# A minibinder against a small secreted protein

The target was a small secreted protein from leotiomyceta.

Target sequence: MQPTHIVTALACFAGFSSAAKRKANEYKSGDCSGALNYGHHSDFLGDVTMDDSSNSVYLANTNVQSNWEFWDGKTRNGGSCGGVKLGLAPHMECNNLNDAYPGKRVRCVRFVD

Starting binder sequence: NAVERIEKITRDFFKAFDKLLKKNPGAFSEEIVKEIKEDAADQAKQQLLLVKEGKLTEKKLKSFKNFLKSRANGSGKFSF

Co-folded model of the target and the binder:
């Protein structure tokens, strides 16, 4: 049993949710169904470039405290977002990379807190 | 009601994931198992907050279920 005398101090030191990593899950499907194409998860995700074979993305940890931006470009080496900022991702739902903005493709997502 | 739907999806996931783990010992490290379960609980909590704010939609519920499916493994055999 954990000692109860440090419960309050432990809560202060454990202010991080160990499950609350930023996530950008890419899928070949258009509706976030099936197996992941790529799974990106890290507390340090910033810009995440969408693979050209991906057709949808689910963005976790985009609740009221933080957001993801959609961008239509990525750098030539695939390291960062570029082009035009298209908008903010809707909270907690699948986003089709080809249909979210008519006539444009989402090629990169950027975490913003 | 929407709360019951979120709770059922979450409960069904944990039940199915525990079966997957028993069928496939060693398929996941202990750290990954913990992370998957914590991710599921966290996303369920955020769905419940959407209900409280009157923002839950059918699309968000479907996306939540798909998120849980994909977190359990990309090998393609997990379903619930």
């Amino acid at each position: 049993m954990q000692p109860t005398h440090i419960v309050t101090a432990l809560a202060c030191f454990a202010g991080f949710s160990s499950a609350a990593k930023r996530k950008a899950n890419e899928y070949k499907s258009g509706d976030c169904s099936g197996a992941l194409n790529y799974g990106h998860h890290s507390d340090f995700l910033g810009d995440v470039t969408m693979d050209d074979s991906s057709n949808s993305v689910y963005l976790a940890n985009t609740n009221v405290q933080s957001n993801w931006e959609f961008w239509d470009g990525k750098t030539r080496n695939g390291g960062s977002c570029g082009g035009v900022k298209l908008g903010l991702a809707p909270h907690m739902e699948c986003n089709n990379l080809n249909d979210a903005y008519p006539g444009k493709r989402v090629r990169c997502v950027r975490f913003v807190d | 009601n929407a709360v019951e739907r979120i709770e059922k999806i979450t409960r069904d996931f944990f039940k199915a994931f525990d079966k997957l783990l028993k069928k496939n010992p060693g398929a996941f490290s202990e750290e990954i198992v913990k992370e998957i379960k914590e991710d599921a609980a966290d996303q369920a909590k955020q769905q419940l907050l959407l209900v409280k704010e009157g923002k839950l939609t059918e699309k968000k519920l479907k996306s939540f279920k798909n998120f849980l499916k994909s977190r359990a493994n990309g090998s393609g055999k997990f379903s619930f």

Every structure described here, and every gain, loss or lack of effect, was computed rather than measured.

## Helices 2 and 3 near target Lys23 and Glu93

The first candidate changed aspartate 39 to methionine in binder helix 2, and was predicted to be very harmful. Asp39 had packed against target Lys23 and formed a salt bridge with it. Methionine has no charge to offer a lysine, which may explain the loss, although the mutant could not be placed reliably on the target. The starting design was retained.

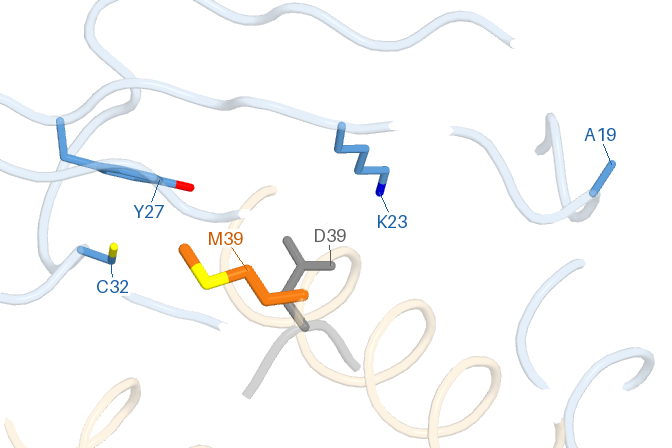
Aspartate 39 to methionine, with the old side chain in gray, the new one in orange, and target Ala19, Lys23, Tyr27 and Cys32 in blue. Here and below, any dashes link polar atoms that lie close in one sampled model; the description keeps to bonds found in a majority of the models.

Mutating lysine 60 to arginine, in helix 3, made the modelled interaction stronger. Like lysine, arginine hydrogen-bonded to the backbone of target His91 and formed a salt bridge with target Glu93, but it also packed against that glutamate. Its broad, flat charged group may have served both partners better. The binder shifted on the target, and its Ser63 stopped packing against target Cys94. This became the best design so far.

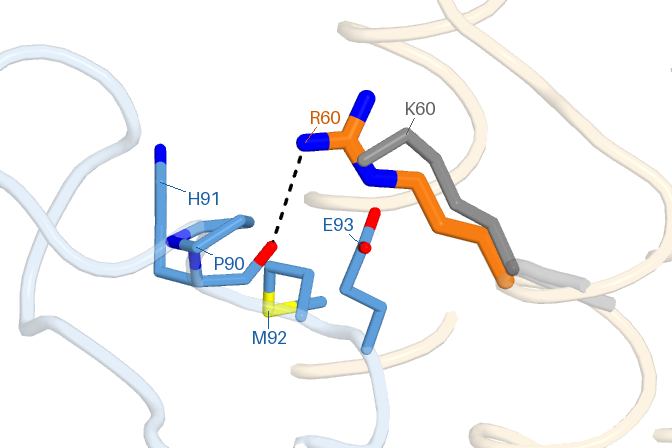
Lysine 60 to arginine, beside target Pro90, His91, Met92 and Glu93.

Aspartate 42 to asparagine, in helix 2, was predicted to be very harmful and was discarded. Asp42 had rested against target Ala19 and Ala20, while the mutant had no dependable position on the target. Asparagine is nearly the same size, so the missing negative charge may have mattered, but contacts with alanines did not explain so large an effect.

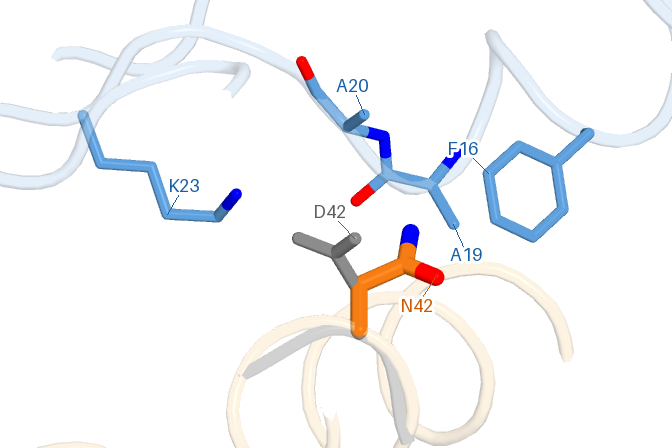
Aspartate 42 to asparagine, laid onto the earlier design's pose, with target Phe16, Ala19, Ala20 and Lys23.

Changing arginine 71 to glutamine in helix 3 was predicted to be helpful. Arg71 had packed against target His41, whereas Gln71 lay against target Lys23 and hydrogen-bonded to target Asn25. In the starting design the arginine had sat close to that lysine, so a neutral amide plausibly eased repulsion while adding a polar contact. Gln71 was carried forward with Arg60.

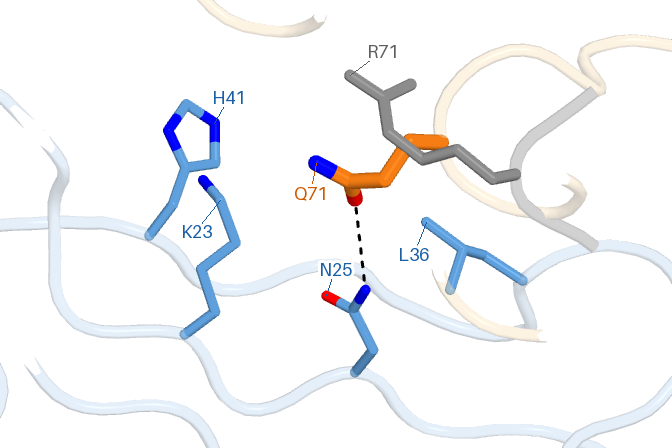
Arginine 71 to glutamine, among target Lys23, Asn25, Leu36 and His41.

## The loop after helix 3, and helices 1 and 2

Glycine 74 to proline, in the binder loop after helix 3, left the modelled interaction about the same. Glycine had made no lasting contact, while proline packed against target Leu36 and formed a backbone-to-backbone hydrogen bond with it. The added contacts brought no clear predicted benefit, and Gly74 stayed.

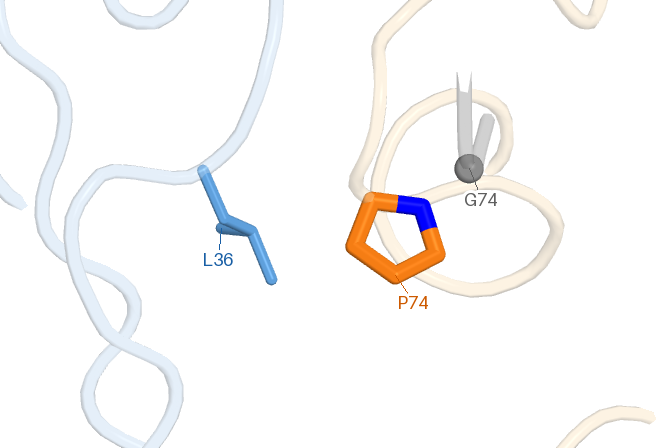
Glycine 74 to proline, next to target Leu36.

With glutamine 46 changed to isoleucine in helix 2, the modelled interaction got weaker. Gln46 had hydrogen-bonded to the backbone of target Asn61 and packed against target Val64 and Met92. Isoleucine touched target Thr62, Asn63 and Met92, and binder Leu50 gained contacts with target Val64 and His91. The new packing apparently could not replace the hydrogen bond, which a hydrocarbon side chain cannot make. Gln46 was kept.

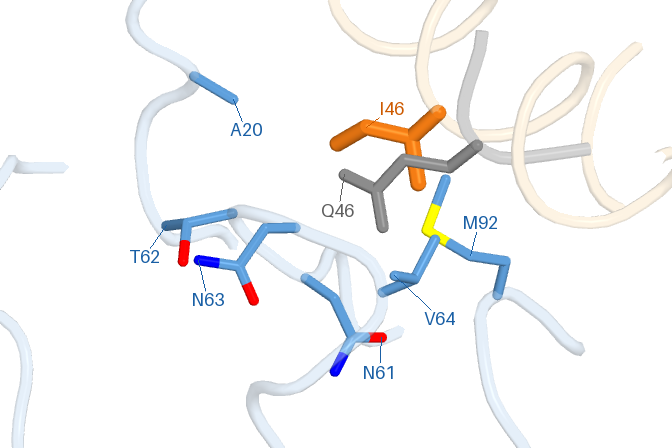
Glutamine 46 to isoleucine, with target Asn61, Thr62, Asn63, Val64 and Met92.

Isoleucine 6 to valine, in helix 1, was predicted to be harmless. Neither side chain had a steady contact with the target, so this small trim probably left the interface undisturbed. The mutation was not adopted.

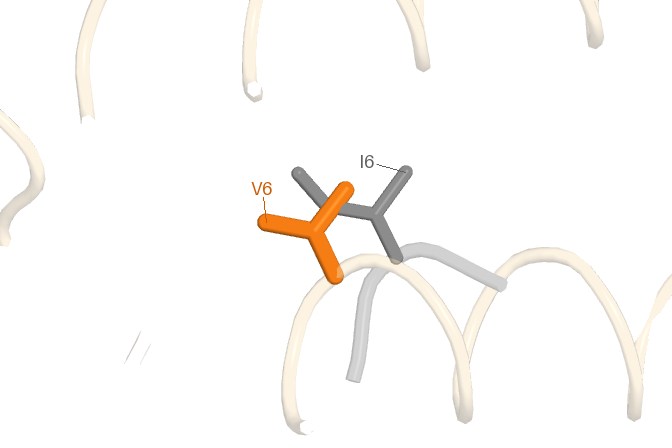
Isoleucine 6 to valine, with no target residue near enough to be drawn.

## Opposite the target loop from Asp31 to Ala35

The next candidate, lysine 62 to histidine in helix 3, was predicted to be harmful. Lys62 had formed a salt bridge with target Asp31, and histidine made no consistent contact. Being shorter and mostly uncharged at neutral pH, it probably lacked both the reach and the charge for that pairing. The lysine remained.

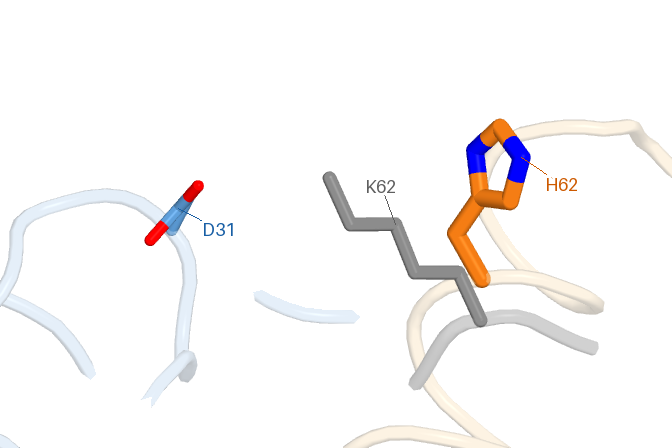
Lysine 62 to histidine, opposite target Asp31.

One turn along helix 3, asparagine 66 to glutamine weakened the modelled interaction. Both amides hydrogen-bonded to the backbone of target Asp31, but only asparagine also packed against target Cys32 and Ser33. The extra methylene may have spoiled a close fit to this loop, even with the polar group unchanged. Asn66 was retained.

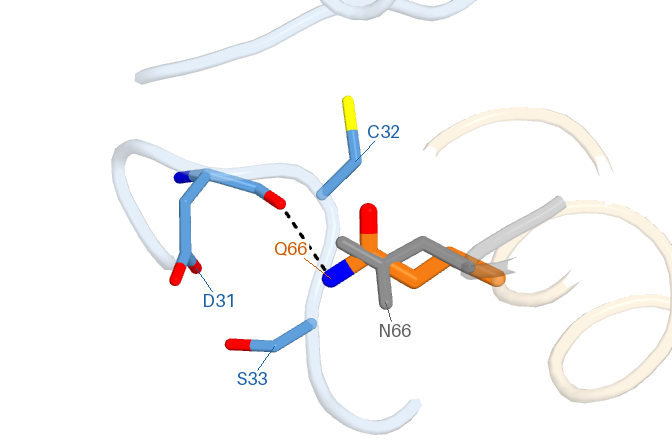
Asparagine 66 to glutamine, alongside target Asp31, Cys32 and Ser33.

Asparagine 73 to serine, in the binder loop, was predicted to be neutral. Asn73 had only grazed target Gly34 and Ala35, and the smaller serine held no steady contact, suggesting that this light touch contributed little. Elsewhere, binder Ala44 gained packing against target Phe13. The best design so far was unchanged.

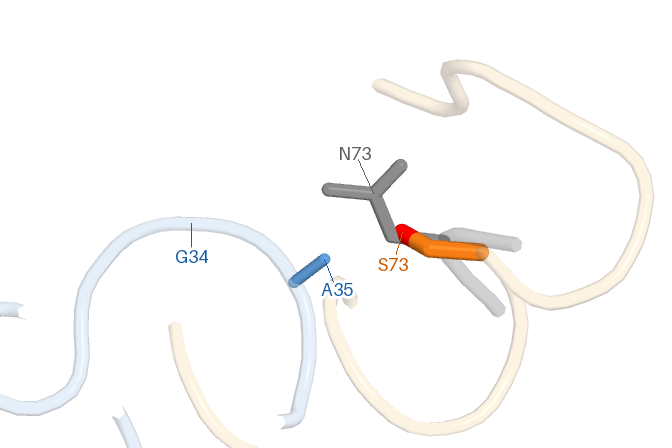
Asparagine 73 to serine, near target Gly34 and Ala35.

## Around target Lys23 and His41

When glutamine 71 was mutated to lysine in helix 3, the modelled interaction got much weaker. Glutamine's packing against target Lys23 and hydrogen bond to target Asn25 gave way to glancing contacts with target Lys23 and His41. Binder Gln46 also lost its hydrogen bond to target Asn61. Both lysine and arginine thus fared worse than glutamine here, consistent with repulsion from the target's lysine. Gln71 stayed.

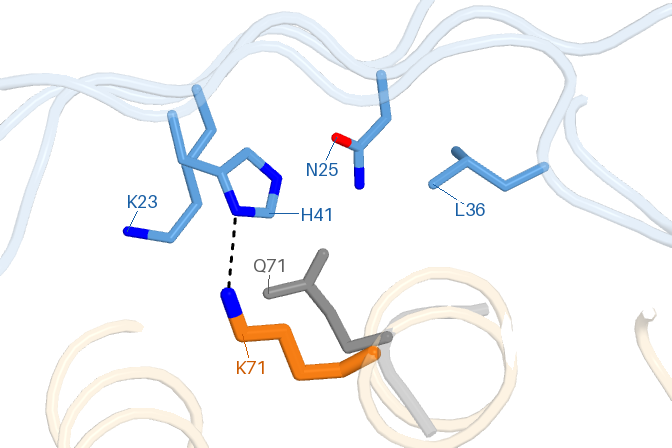
Glutamine 71 to lysine, with target Lys23, Asn25, Leu36 and His41.

In helix 2, aspartate 39 to arginine was predicted to be harmful and was not kept. Arginine packed against target Lys23 and His41 but could not preserve the aspartate's salt bridge. Binder Gln46 and Gln71 also lost their hydrogen bonds to target Asn61 and Asn25, respectively. However, binder Asp42 took over the salt bridge to target Lys23, and binder Gln43 packed against the same lysine, which may have cushioned the charge reversal.

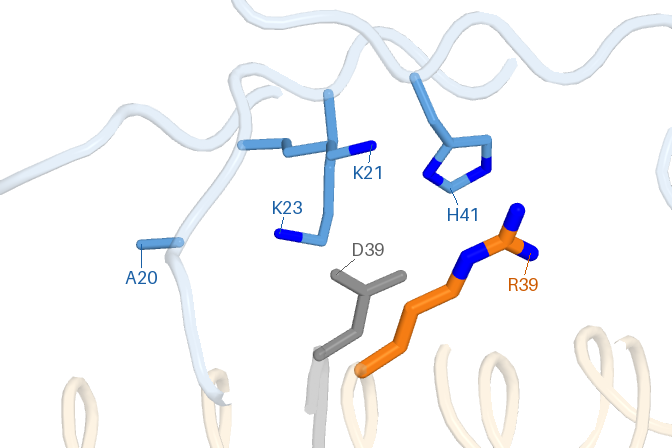
Aspartate 39 to arginine, near target Ala20, Lys21, Lys23 and His41.

At the same position, aspartate 39 to phenylalanine made the modelled interaction far weaker. The ring lay against target Lys23 and Ala60, but the salt bridge was gone, with no replacement of the kind seen with arginine. Together with the methionine candidate, this suggested that pairing the target lysine's charge mattered more than covering it with bulk. Asp39 was retained.

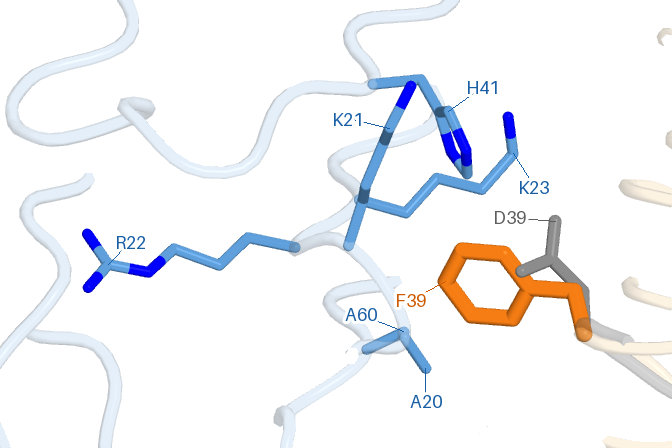
Aspartate 39 to phenylalanine, with target residues including Lys21, Lys23, His41 and Ala60.

## Along helix 2 and at the binder loop

Lysine 45 to leucine, in helix 2, was predicted to be harmless. The lysine had no regular partner on the target, while leucine packed against target Phe16. Although leucine suits an aromatic neighbor chemically, the contact gave no evident advantage, and the mutation was left out.

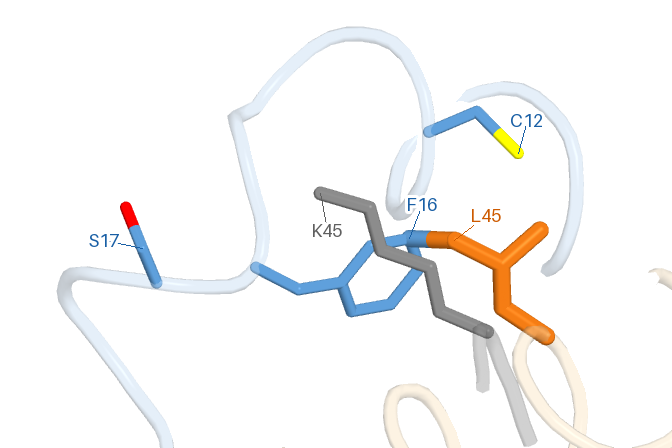
Lysine 45 to leucine, beside target Cys12, Phe16 and Ser17.

Further along helix 2, leucine 50 to isoleucine was predicted to be very harmful. Both isomers packed against target Met92. Binder Gln47 gained a hydrogen bond to that methionine's backbone, while binder Arg60 lost its packing against target Glu93. Isoleucine branches closer to the backbone and may have disturbed the local fit, but these contacts did not fully explain the size of the loss. Leu50 remained.

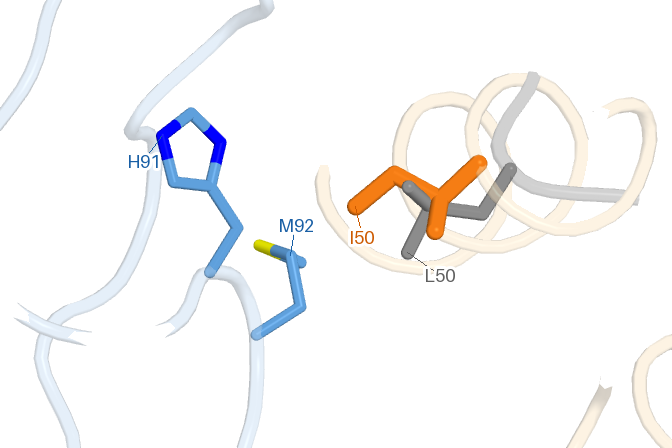
Leucine 50 to isoleucine, facing target His91 and Met92.

Changing leucine 50 to methionine left the modelled interaction essentially unchanged. Methionine kept the contact with target Met92 and also reached target His91. Like leucine, it has no branch at its first side-chain carbon, which may be why it was tolerated where isoleucine was not. It was not carried forward.

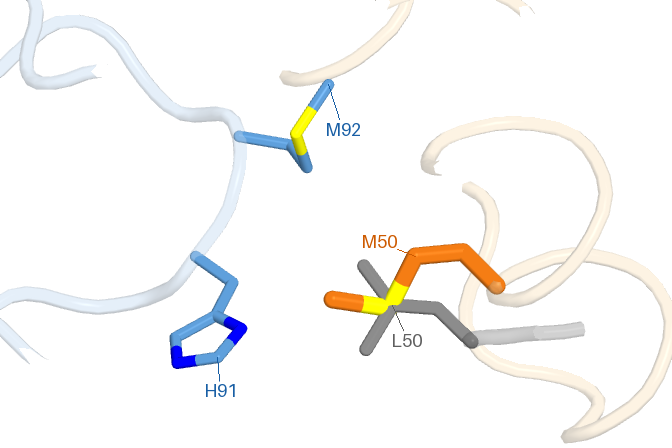
Leucine 50 to methionine, with target His91 and Met92.

In the binder loop, asparagine 73 to aspartate made the modelled interaction stronger. Asparagine's faint contacts with target Gly34 and Ala35 disappeared, and aspartate had no steady partner. Nearby, however, binder Asn66 gained a hydrogen bond to the backbone of target Cys32, and the backbones of binder Gly74 and target Leu36 became hydrogen-bonded. The benefit was probably indirect, with aspartate settling the loop in a way serine had not. Asp73 joined the best design so far.

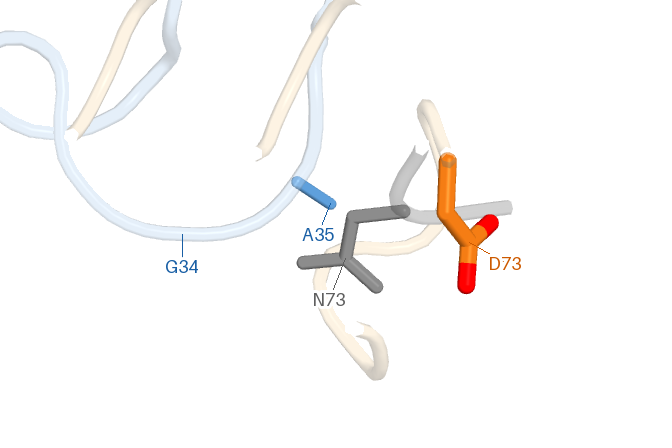
Asparagine 73 to aspartate, near target Gly34 and Ala35.

Glutamine 43 to histidine, in helix 2, was predicted to be harmful. Gln43 had hydrogen-bonded to target Tyr58 and packed against target Met92. Histidine packed against both but lost the hydrogen bond, perhaps because its rigid ring could not match the amide's geometry. Binder Glu35 also lost a salt bridge with target Lys23, and binder Gln46 its contact with target Val64. Gln43 was kept.

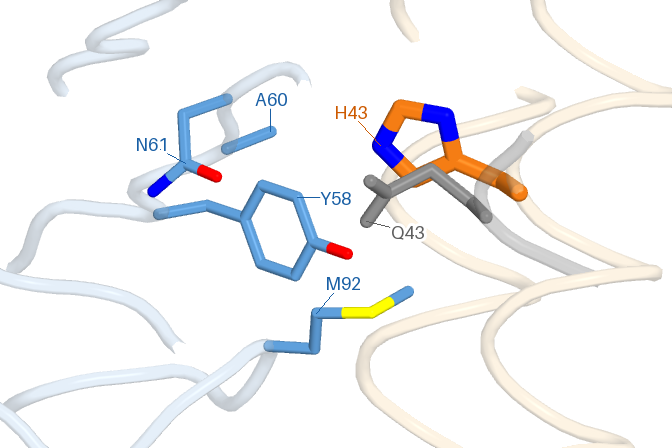
Glutamine 43 to histidine, among target Tyr58, Ala60, Asn61 and Met92.

## The whole interface

The best design overall carried three mutations: lysine 60 to arginine, arginine 71 to glutamine and asparagine 73 to aspartate. Its modelled interaction was much stronger than that of the starting design, and its interface was predicted with confidence.

Final binder sequence: NAVERIEKITRDFFKAFDKLLKKNPGAFSEEIVKEIKEDAADQAKQQLLLVKEGKLTEKRLKSFKNFLKSQADGSGKFSF

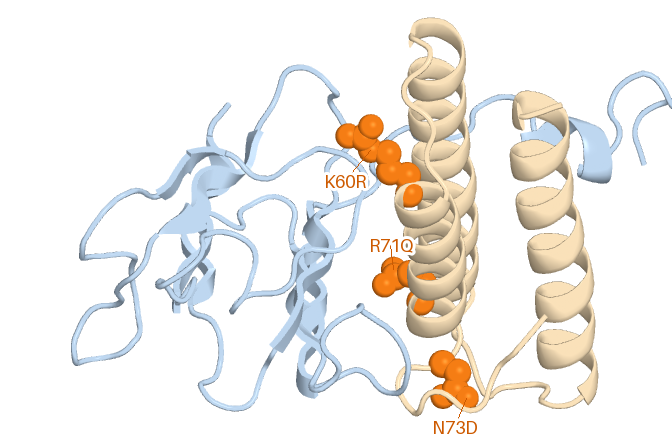
The final complex, with the target in pale blue, the binder in pale orange and the side chains that differ from the start as orange spheres.

Around target Lys23, the predictions favored acidic and neutral partners. Binder Glu35 and Asp39 supplied salt bridges, Phe67 and Gln71 supplied packing, and aspartate was preferred to asparagine at position 42. The target's acidic residues called for long, positive side chains, with binder Lys59 and Arg60 pairing with target Glu93, and binder Lys62 with target Asp31.

Around target Met92, the favored surface comprised binder Gln43, Gln46, Gln47 and leucine or methionine at 50, with the amides at 43 and 46 also forming hydrogen bonds. On helix 3, the short Asn66 fitted target Cys32 and Ser33, while binder Ser63 and Ser70, neither of them varied, hydrogen-bonded to target Cys94 and Tyr27. Aspartate was favored at binder position 73 despite having no steady contact.

The predictions argued against removing the acids at binder positions 39 and 42, placing a positive charge at 71, using histidine at 43 or 62, using isoleucine at 46 or 50, and lengthening the side chain at 66. Extra hydrophobic contact at 45, 50 or 74 brought no clear predicted gain, and trading a salt bridge or hydrogen bond for packing repeatedly weakened the modelled interaction.